# Shaping a nanobody against a bacterial PTS IIA subunit

The site on this target, subunit IIA of a bacterial PTS sugar transporter, posed a mixed chemical problem. Leucines and alanines on a helix lay close to acidic and basic side chains and both ends of the chain, so a binder had to cover nonpolar surface while accommodating the charges around it. All structures and binding effects described here were predicted by computation, and none is an experimental finding.

Target sequence: MRIHDYLPLTLVNANLTGTQPTSVLTELSQMIADSNEELDATRVLTVLEERERLGSTGIGNGIAIPHSKLPGLRSVILAVGRSAAGIDFDSMDGEPTHIFFVIVAPEDSVGVHLSLLARISALAEDEDVCKAMIRSKSDEDLRNTIIEADERNGD

Starting nanobody: QVQLVESGGGLVQAGGSLRLSCAASGSIYKPRLRGWYRQAPGKQRELVAVIFRTGLTEYADSVEGRSTISSDNAKNTVYLQLSSLKPEDTAVYYCNALVLEKGRSGDEYDYWGQGTQVTVSS

Structure prediction before any mutation:
Amino acid sequence: MRIHDYLPLTLVNANLTGTQPTSVLTELSQMIADSNEELDATRVLTVLEERERLGSTGIGNGIAIPHSKLPGLRSVILAVGRSAAGIDFDSMDGEPTHIFFVIVAPEDSVGVHLSLLARISALAEDEDVCKAMIRSKSDEDLRNTIIEADERNGD
Amino acid sequence: QVQLVESGGGLVQAGGSLRLSCAASGSIYKPRLRGWYRQAPGKQRELVAVIFRTGLTEYADSVEGRSTISSDNAKNTVYLQLSSLKPEDTAVYYCNALVLEKGRSGDEYDYWGQGTQVTVSS
């Protein structure tokens, strides 16, 4: 699989306006709900926040991967947001988080869910890729940066 | 070739603790994701815990709060610490590693150990 299979341009927002963890996750939850008529933004936000309380998904280099299973969901949904200013998201390296990869997954898609997490985590290990994502100027620029980096991503 | 070898299984009293180890061998082996699965008699193999190279961790609901997965990259080894063990934790525990293939296909390859038995007595 590849990240481009899961990331339509409508699920990329290079200009998040929230200044707190909850407001950023609210924006991204609304994007996900807008793209899927069966989803409620409050329900998406609830499961993401519940998972975040178990341990921060801020994995360093300006990246977080908020994620959760969502009962009743039929396919994995990925959304990406960028905060130019950065958010204090309790990241493992103590630095602000600028790029938020949000994943909600069906309860029975463990394989696809873990594979997406693995691909995104690998992007976060490359500091030059992280800087490029943070410096992106548009939804399309952010999406292209991610997809091109994922094409180079392998062992 | 990559090989995964589990150790640390055995017989433990309910309420006790156990530490499982999984060592990987191979000259240039850096999996993106390593983890533990388990299979009890008559049941399907299920996820227990995973750790990514970035340090992100995930746990099954059944072990959340009483398990810790960690890695020692210098030894190419992943550990699973289980505490407050229950008879229902009795299973064969398998180490797993996920490797991402380079290139356009984006195929993933799973490597599995042979398993280590954990038995929790009441």
């Amino acid at each position: 699989m590849r990240i481009h299979d899961y990331l339509p341009l409508t699920l990329v927002n290079a200009n998040l306006t929230g200044t707190q963890p909850t407001s950023v996750l609210t924006e991204l939850s609304q994007m996900i709900a807008d793209s899927n008529e069966e989803l409620d933004a409050t329900r998406v936000l609830t499961v993401l926040e519940e998972r975040e309380r178990l341990g921060s998904t801020g994995i360093g280099n300006g990246i977080a991967i908020p994620h959760s299973k969502l009962p009743g969901l039929r396919s994995v949904i990925l959304a990406v947001g960028r905060s130019a200013a950065g958010i204090d998201f309790d990241s493992m390296d103590g630095e602000p988080t600028h790029i938020f990869f949000v994943i909600v997954a069906p309860e029975d898609s463990v394989g696809v869910h873990l594979s997406l997490l693995a691909r995104i985590s690998a992007l976060a290990e490359d500091e030059d890729v992280c800087k490029a994502m943070i410096r992106s100027k548009s939804d399309e620029d952010l999406r292209n940066t991610i997809i091109e980096a994922d094409e180079r991503n392998g062992d | 070739q990559v090989q995964l070898v589990e150790s640390g299984g055995g017989l433990v009293q309910a309420g006790g603790s156990l530490r499982l180890s999984c060592a990987a061998s191979g000259s240039i082996y850096k999996p993106r994701l390593r983890g533990w699965y388990r299979q009890a008699p008559g049941k399907q193999r299920e996820l227990v815990a995973v750790i990514f190279r970035t340090g992100l961790t995930e746990y099954a609901d059944s072990v959340e709060g009483r398990s810790t997965i960690s890695s020692d990259n210098a030894k190419n080894t992943v550990y699973l610490q289980l505490s407050s063990l229950k008879p229902e934790d009795t299973a064969v525990y398998y180490c797993n590693a996920l490797v991402l293939e380079k290139g356009r296909s984006g195929d993933e390859y799973d490597y599995w150990g042979q398993g280590t038995q954990v038995t929790v007595s009441s």

Numbering runs sequentially along each chain, without an antibody scheme. Each variant was built on the best design so far, called the parent.

## R32Y and S105G

Judged against the parent, R32Y with S105G diminished predicted binding. In CDR1, R32 had formed salt bridges with target E125 and D155 and a hydrogen bond to the target G154 backbone. Tyrosine lost these and rested against target A118 and A122, while G105 in CDR3 gained a backbone hydrogen bond with target E151. The new contacts may not have repaid the losses, but neither change was tested alone.

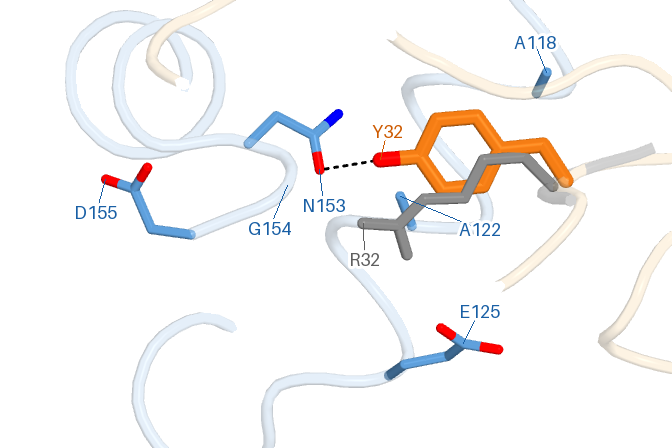
R32Y, with the old side chain gray, the new one orange, and target residues including A118, A122, E125 and D155 blue. Each close-up shows one of several predicted models, with close polar atoms joined by dashes; the discussion ignores those that don't recur across predictions.

## T54S and K102H

The T54S and K102H variant was a weaker predicted binder than the parent. T54 in CDR2 had touched target I59, S121 and E125, whereas serine, a methyl group smaller, kept only I59. In CDR3, H102 only grazed target G154 and D155, where lysine had packed. Binder R32 also lost its salt bridges. Reduced packing at either changed position could have contributed.

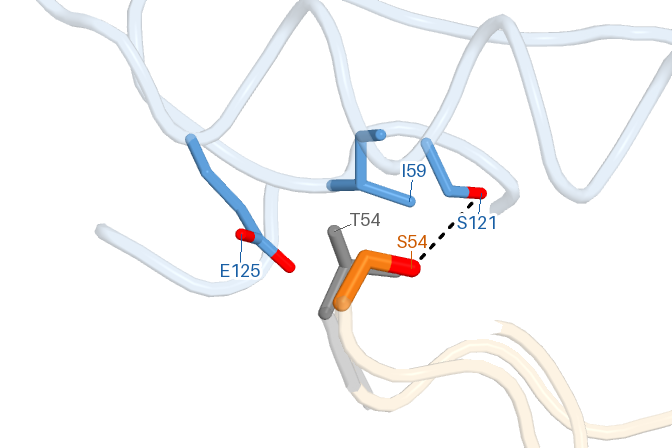
T54S beside target I59, S121 and E125.

## E101D and G106S

With E101D and G106S in CDR3, the modelled complex seemed more loosely bound. Position 101 hardly reached the target before or after. The G106 backbone had hydrogen-bonded to target M1 and R119, but serine held no steady contact, and binder R32 lost its salt bridges. Glycine may have allowed a loop shape that a side chain disfavored.

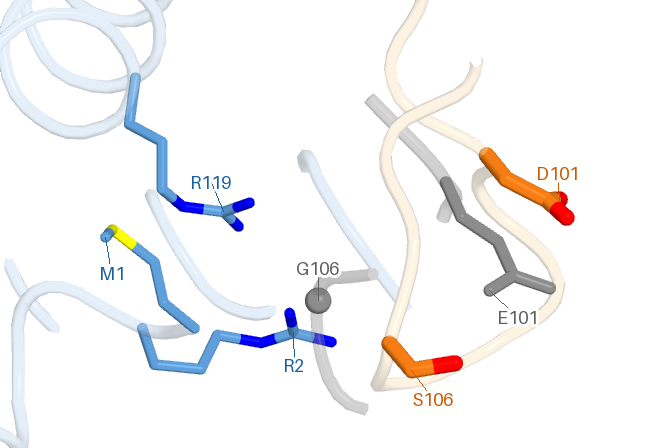
E101D and G106S with target M1, R2 and R119.

## R53S and R104Q

Relative to the parent, R53S with R104Q reduced computed binding. In CDR2, the salt bridge and packing between R53 and target E125 gave way to a serine hydrogen bond. In CDR3, Q104 kept the bond to target R2, which was made through the binder's backbone. That made R53S the likelier cause, though binder R32 and V99 also lost contacts with the target's C terminus.

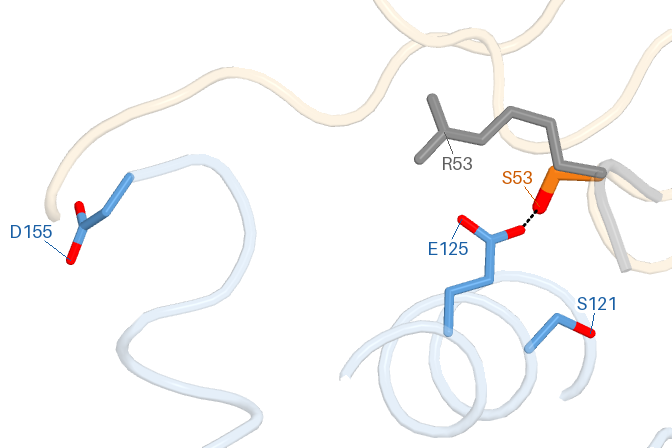
R53S near target S121, E125 and D155.

## D110H

Set against the parent, the D110H variant was a stronger predicted binder, and it became the new parent. Neither residue at this CDR3 position made steady contact with the target, so the contacts did not explain the gain. Removing a negative charge might have altered the loop's conformation or its longer-range electrostatics.

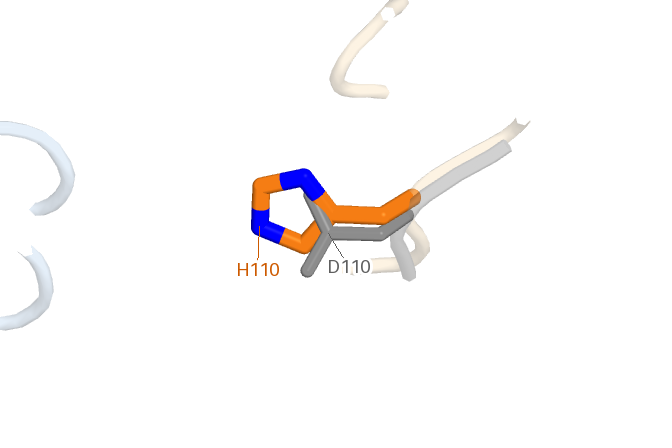
D110H, with no target residue close enough to be drawn.

## R53S and G106A

With R53S and G106A, the complex was predicted to be more loosely bound. A106 kept the backbone hydrogen bond with target M1 and added packing there. S53 again offered target E125 only a hydrogen bond, and binder R32 lost its hold on target D155. Both variants containing R53S had now fallen short, suggesting that the charge pair with E125 mattered, though each carried a second change.

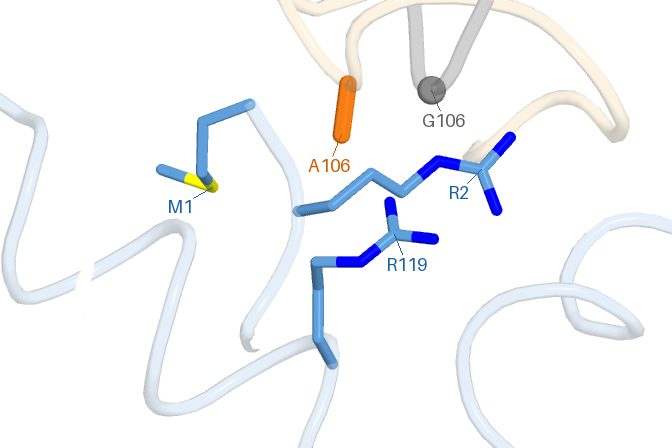
G106A with target M1, R2 and R119.

## F52Y and L98I

Compared with the parent, F52Y with L98I greatly diminished predicted binding. F52 in CDR2 had lain against target L117 and A118, while L98 in CDR3 only brushed A118. The variant could not be placed reliably on the target, so its contacts were unknown. Burying a tyrosine hydroxyl against nonpolar residues could have been costly, but the beta-branched isoleucine might also have disturbed CDR3.

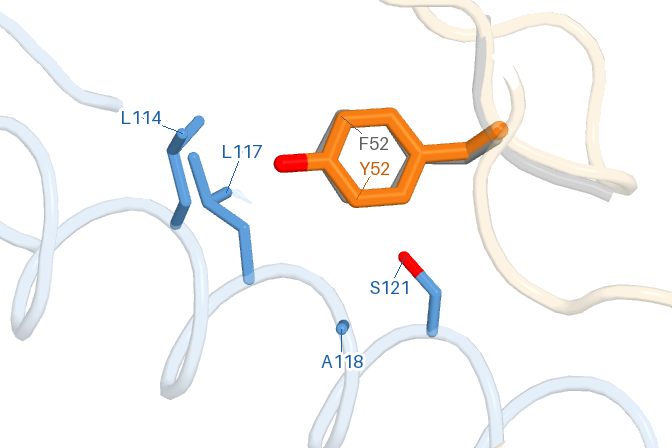
F52Y with target L114, L117, A118 and S121.

## R53Y

The R53Y variant was a far weaker predicted binder than the parent. Tyrosine still lay against target E125 but could not form a salt bridge. Binder T54 also lost contact with that glutamate, and binder R104 lost its backbone bond to target R2. Together with the serine variants, this single change suggested that position 53 needed positive charge, and that bulk or hydrogen bonding was no substitute.

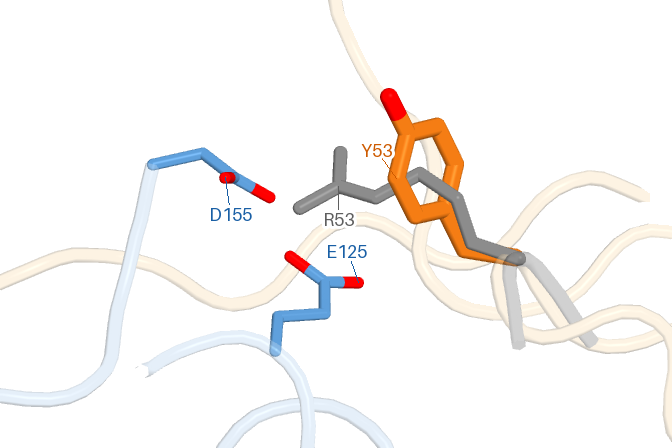
R53Y near target E125 and D155.

## R32H and D107A

With R32H and D107A, the modelled complex seemed more tightly bound, and both changes joined D110H in the parent. H32 gave up the salt bridges to target E125 and D155 and only skimmed target A122. In CDR3, A107 gained a backbone hydrogen bond to target R119, where aspartate had made no steady contact. Binder L100 lost its bonds to target D155 but gained packing against target A118.

CDR3 may have traded a grip on the target's tail for a better seat on the helix. Neither change could be credited alone, but the R32 salt bridges were evidently dispensable here, so their loss need not have been what hurt the R32Y variant.

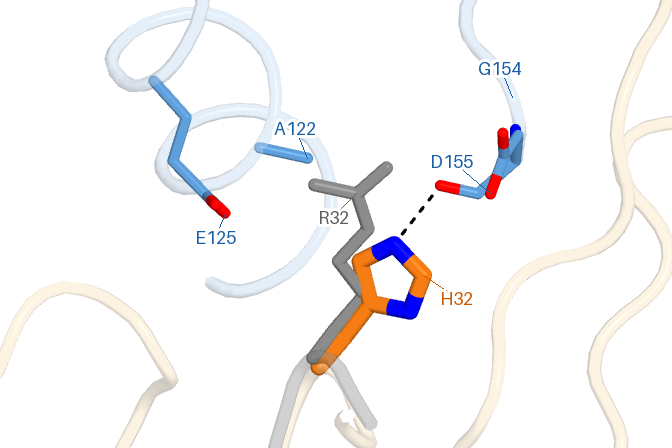
R32H with target A122, E125, G154 and D155.

## E58K

Judged against this new parent, E58K lowered predicted binding. E58 in CDR2 had formed a salt bridge with target R51 and both hydrogen-bonded to and packed against target H67. Lysine lost all of this and leaned on target L114 instead. The reversal probably replaced an attraction to the target arginine with repulsion.

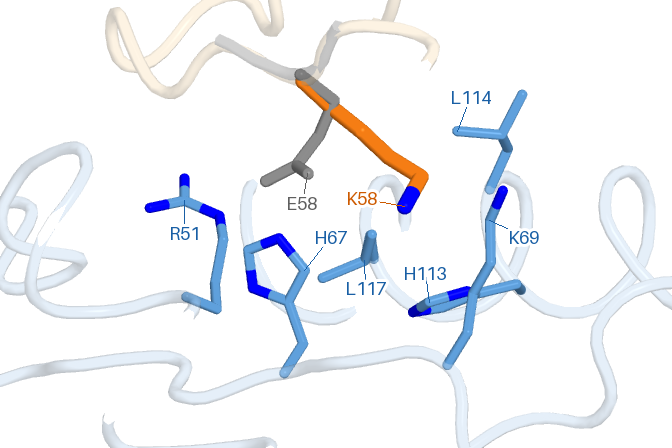
E58K among target residues including R51, H67 and L114.

## L100I

The L100I variant was computed to be a weaker binder than the parent. Isoleucine still contacted target A118 and R119, but binder A107 lost its bond to R119, and framework L47 lost contact with target L114. Branching closer to the backbone may have shifted the fit even though hydrophobicity was preserved.

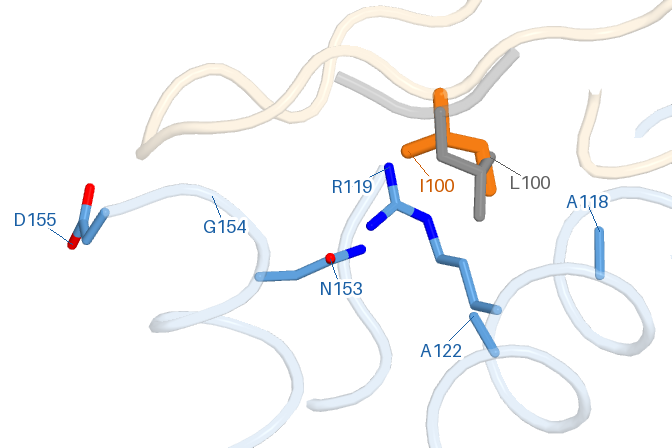
L100I beside target residues including A118, R119 and A122.

## T54V and K102Y

With T54V and K102Y, the modelled complex seemed about as tightly bound, and the parent was kept. Valine, similar in shape to threonine, preserved the packing against target I59, S121 and E125 but lost the hydrogen bond to S121. Y102 settled against target A122, N153 and G154, where lysine had made only glancing contact with the tail. Either both changes were nearly neutral or their effects cancelled.

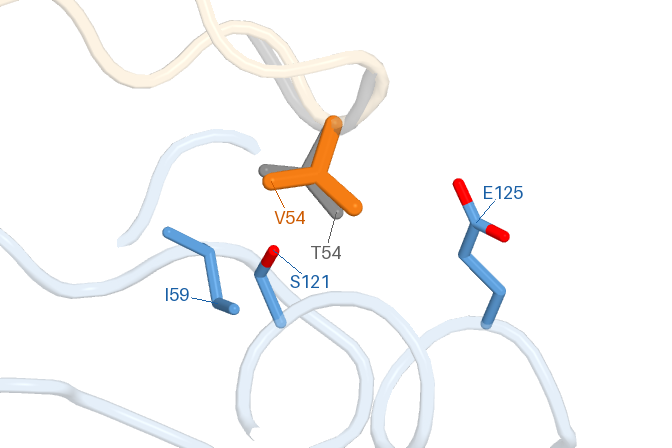
T54V beside target I59, S121 and E125.

## L56D

Relative to the parent, L56D sharply reduced predicted binding. L56 in CDR2 had nestled against target T57, I59 and H67, whereas aspartate scarcely reached I59. The binder's own T57 lost its backbone bond to target R51, and binder R53 and T54 lost packing against target E125. A short, charged side chain that is costly to desolvate apparently unsettled much of CDR2.

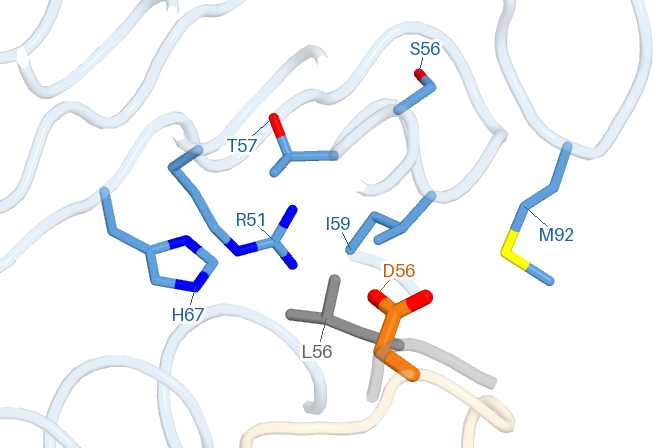
L56D among target residues including R51, T57, I59 and H67.

## L100A

Set against the parent, the L100A variant was a far weaker predicted binder. Alanine lost leucine's packing against target A118 and only grazed target R119. Binder G106 and A107 lost their backbone bonds to that arginine, although binder E101 gained one. Leucine had probably both covered the helix and positioned the loop beyond it.

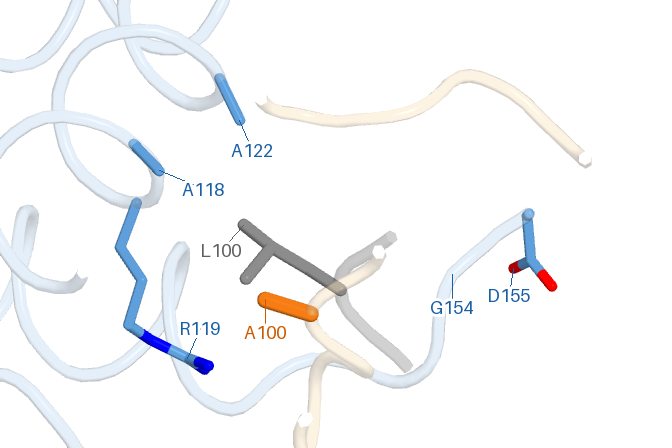
L100A beside target residues including A118, R119 and A122.

## L100D

With L100D, the predicted complex seemed far more loosely bound. Aspartate made no steady contact, despite the nearby positive charge of target R119, and binder L33, L47 and V50 all came away from target L114. As with isoleucine and alanine, the result suggested that this spot favored leucine's particular nonpolar shape.

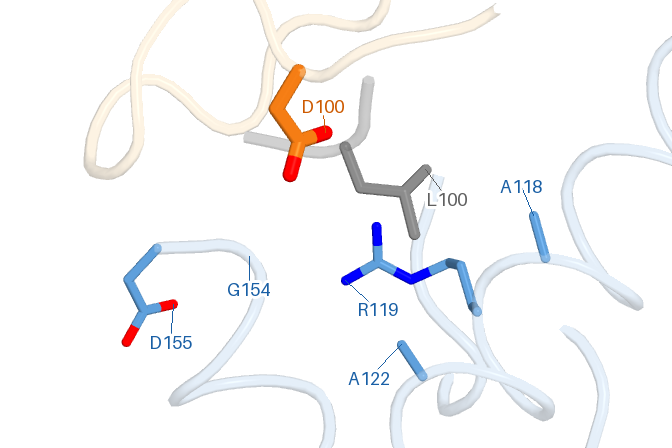
L100D with target residues including A118, R119 and D155.

## F52L

Judged against the parent, F52L left predicted binding essentially unchanged and was not carried forward. Phenylalanine had contacted target L117, A118 and S121, while leucine kept only L117. Elsewhere, binder E108 gained a salt bridge with target R119, which may have offset the lost packing. An aromatic ring therefore seemed unnecessary at position 52.

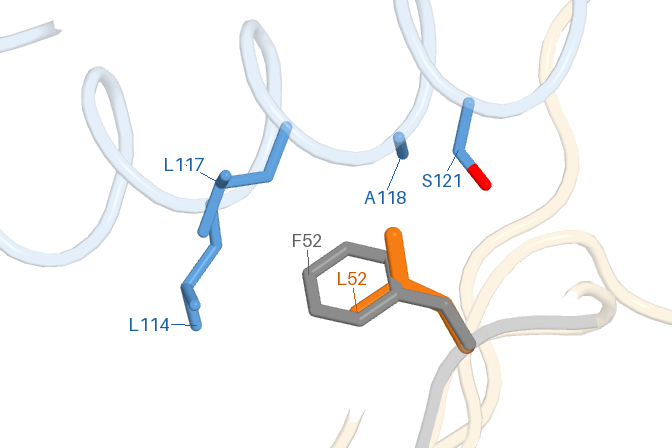
F52L with target L114, L117, A118 and S121.

## E101D

The E101D variant was predicted to be a roughly equivalent binder, so the parent stayed. Glutamate had only brushed target R119 and G154, and D101 added a backbone hydrogen bond to R119 without clear benefit. This pointed toward G106S as the liability in the earlier pair, although the parent had changed since then.

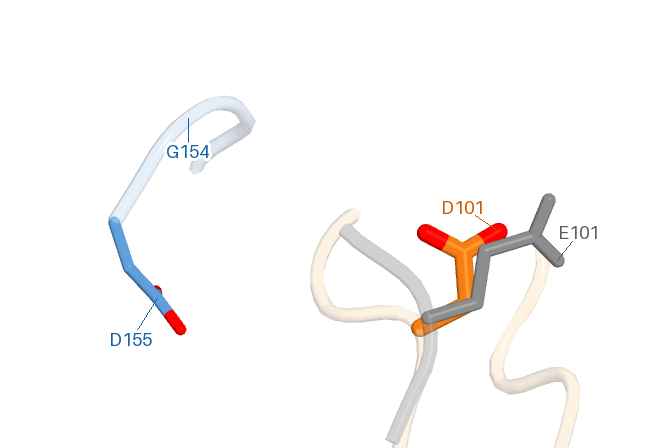
E101D near target G154 and D155.

## What the predictions favor at this site

The best design carried R32H, D107A and D110H. It was predicted to bind far better than the starting nanobody, and its interface was modelled with confidence.

Final nanobody: QVQLVESGGGLVQAGGSLRLSCAASGSIYKPHLRGWYRQAPGKQRELVAVIFRTGLTEYADSVEGRSTISSDNAKNTVYLQLSSLKPEDTAVYYCNALVLEKGRSGAEYHYWGQGTQVTVSS

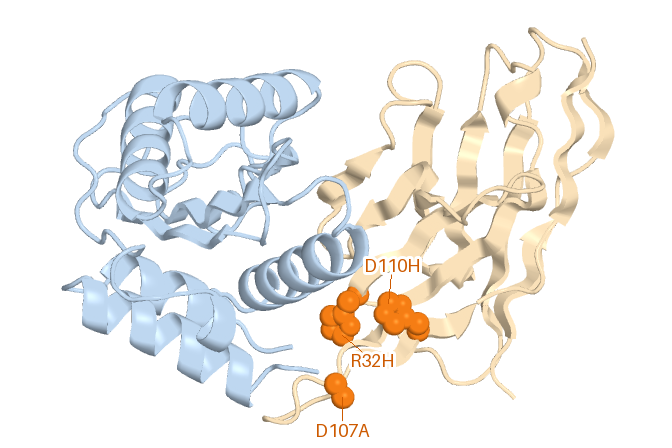
The final complex, with the target pale blue, the binder pale orange and the side chains that differ from the start as orange spheres.

The predictions favored a nonpolar core with complementary charges around it. Binder L33, L47 and V50 covered target L114, while phenylalanine or leucine at 52 met target L117. Leucine was preferred at binder position 56, against target I59 and H67, and at 100, against target A118 and R119. Around this core, the models favored binder R53 opposite target E125 and binder E58 opposite target R51.

Less certain, because they came from paired changes, were preferences for a beta-branched residue at binder position 54, glycine at 106, and H32 together with A107. Histidine was favored over aspartate at 110 despite making no steady contact. The changes to avoid were aspartate at 56 or 100, a smaller or beta-branched residue at 100, loss of the charge at 53, charge reversal at 58, and the combination of F52Y with L98I.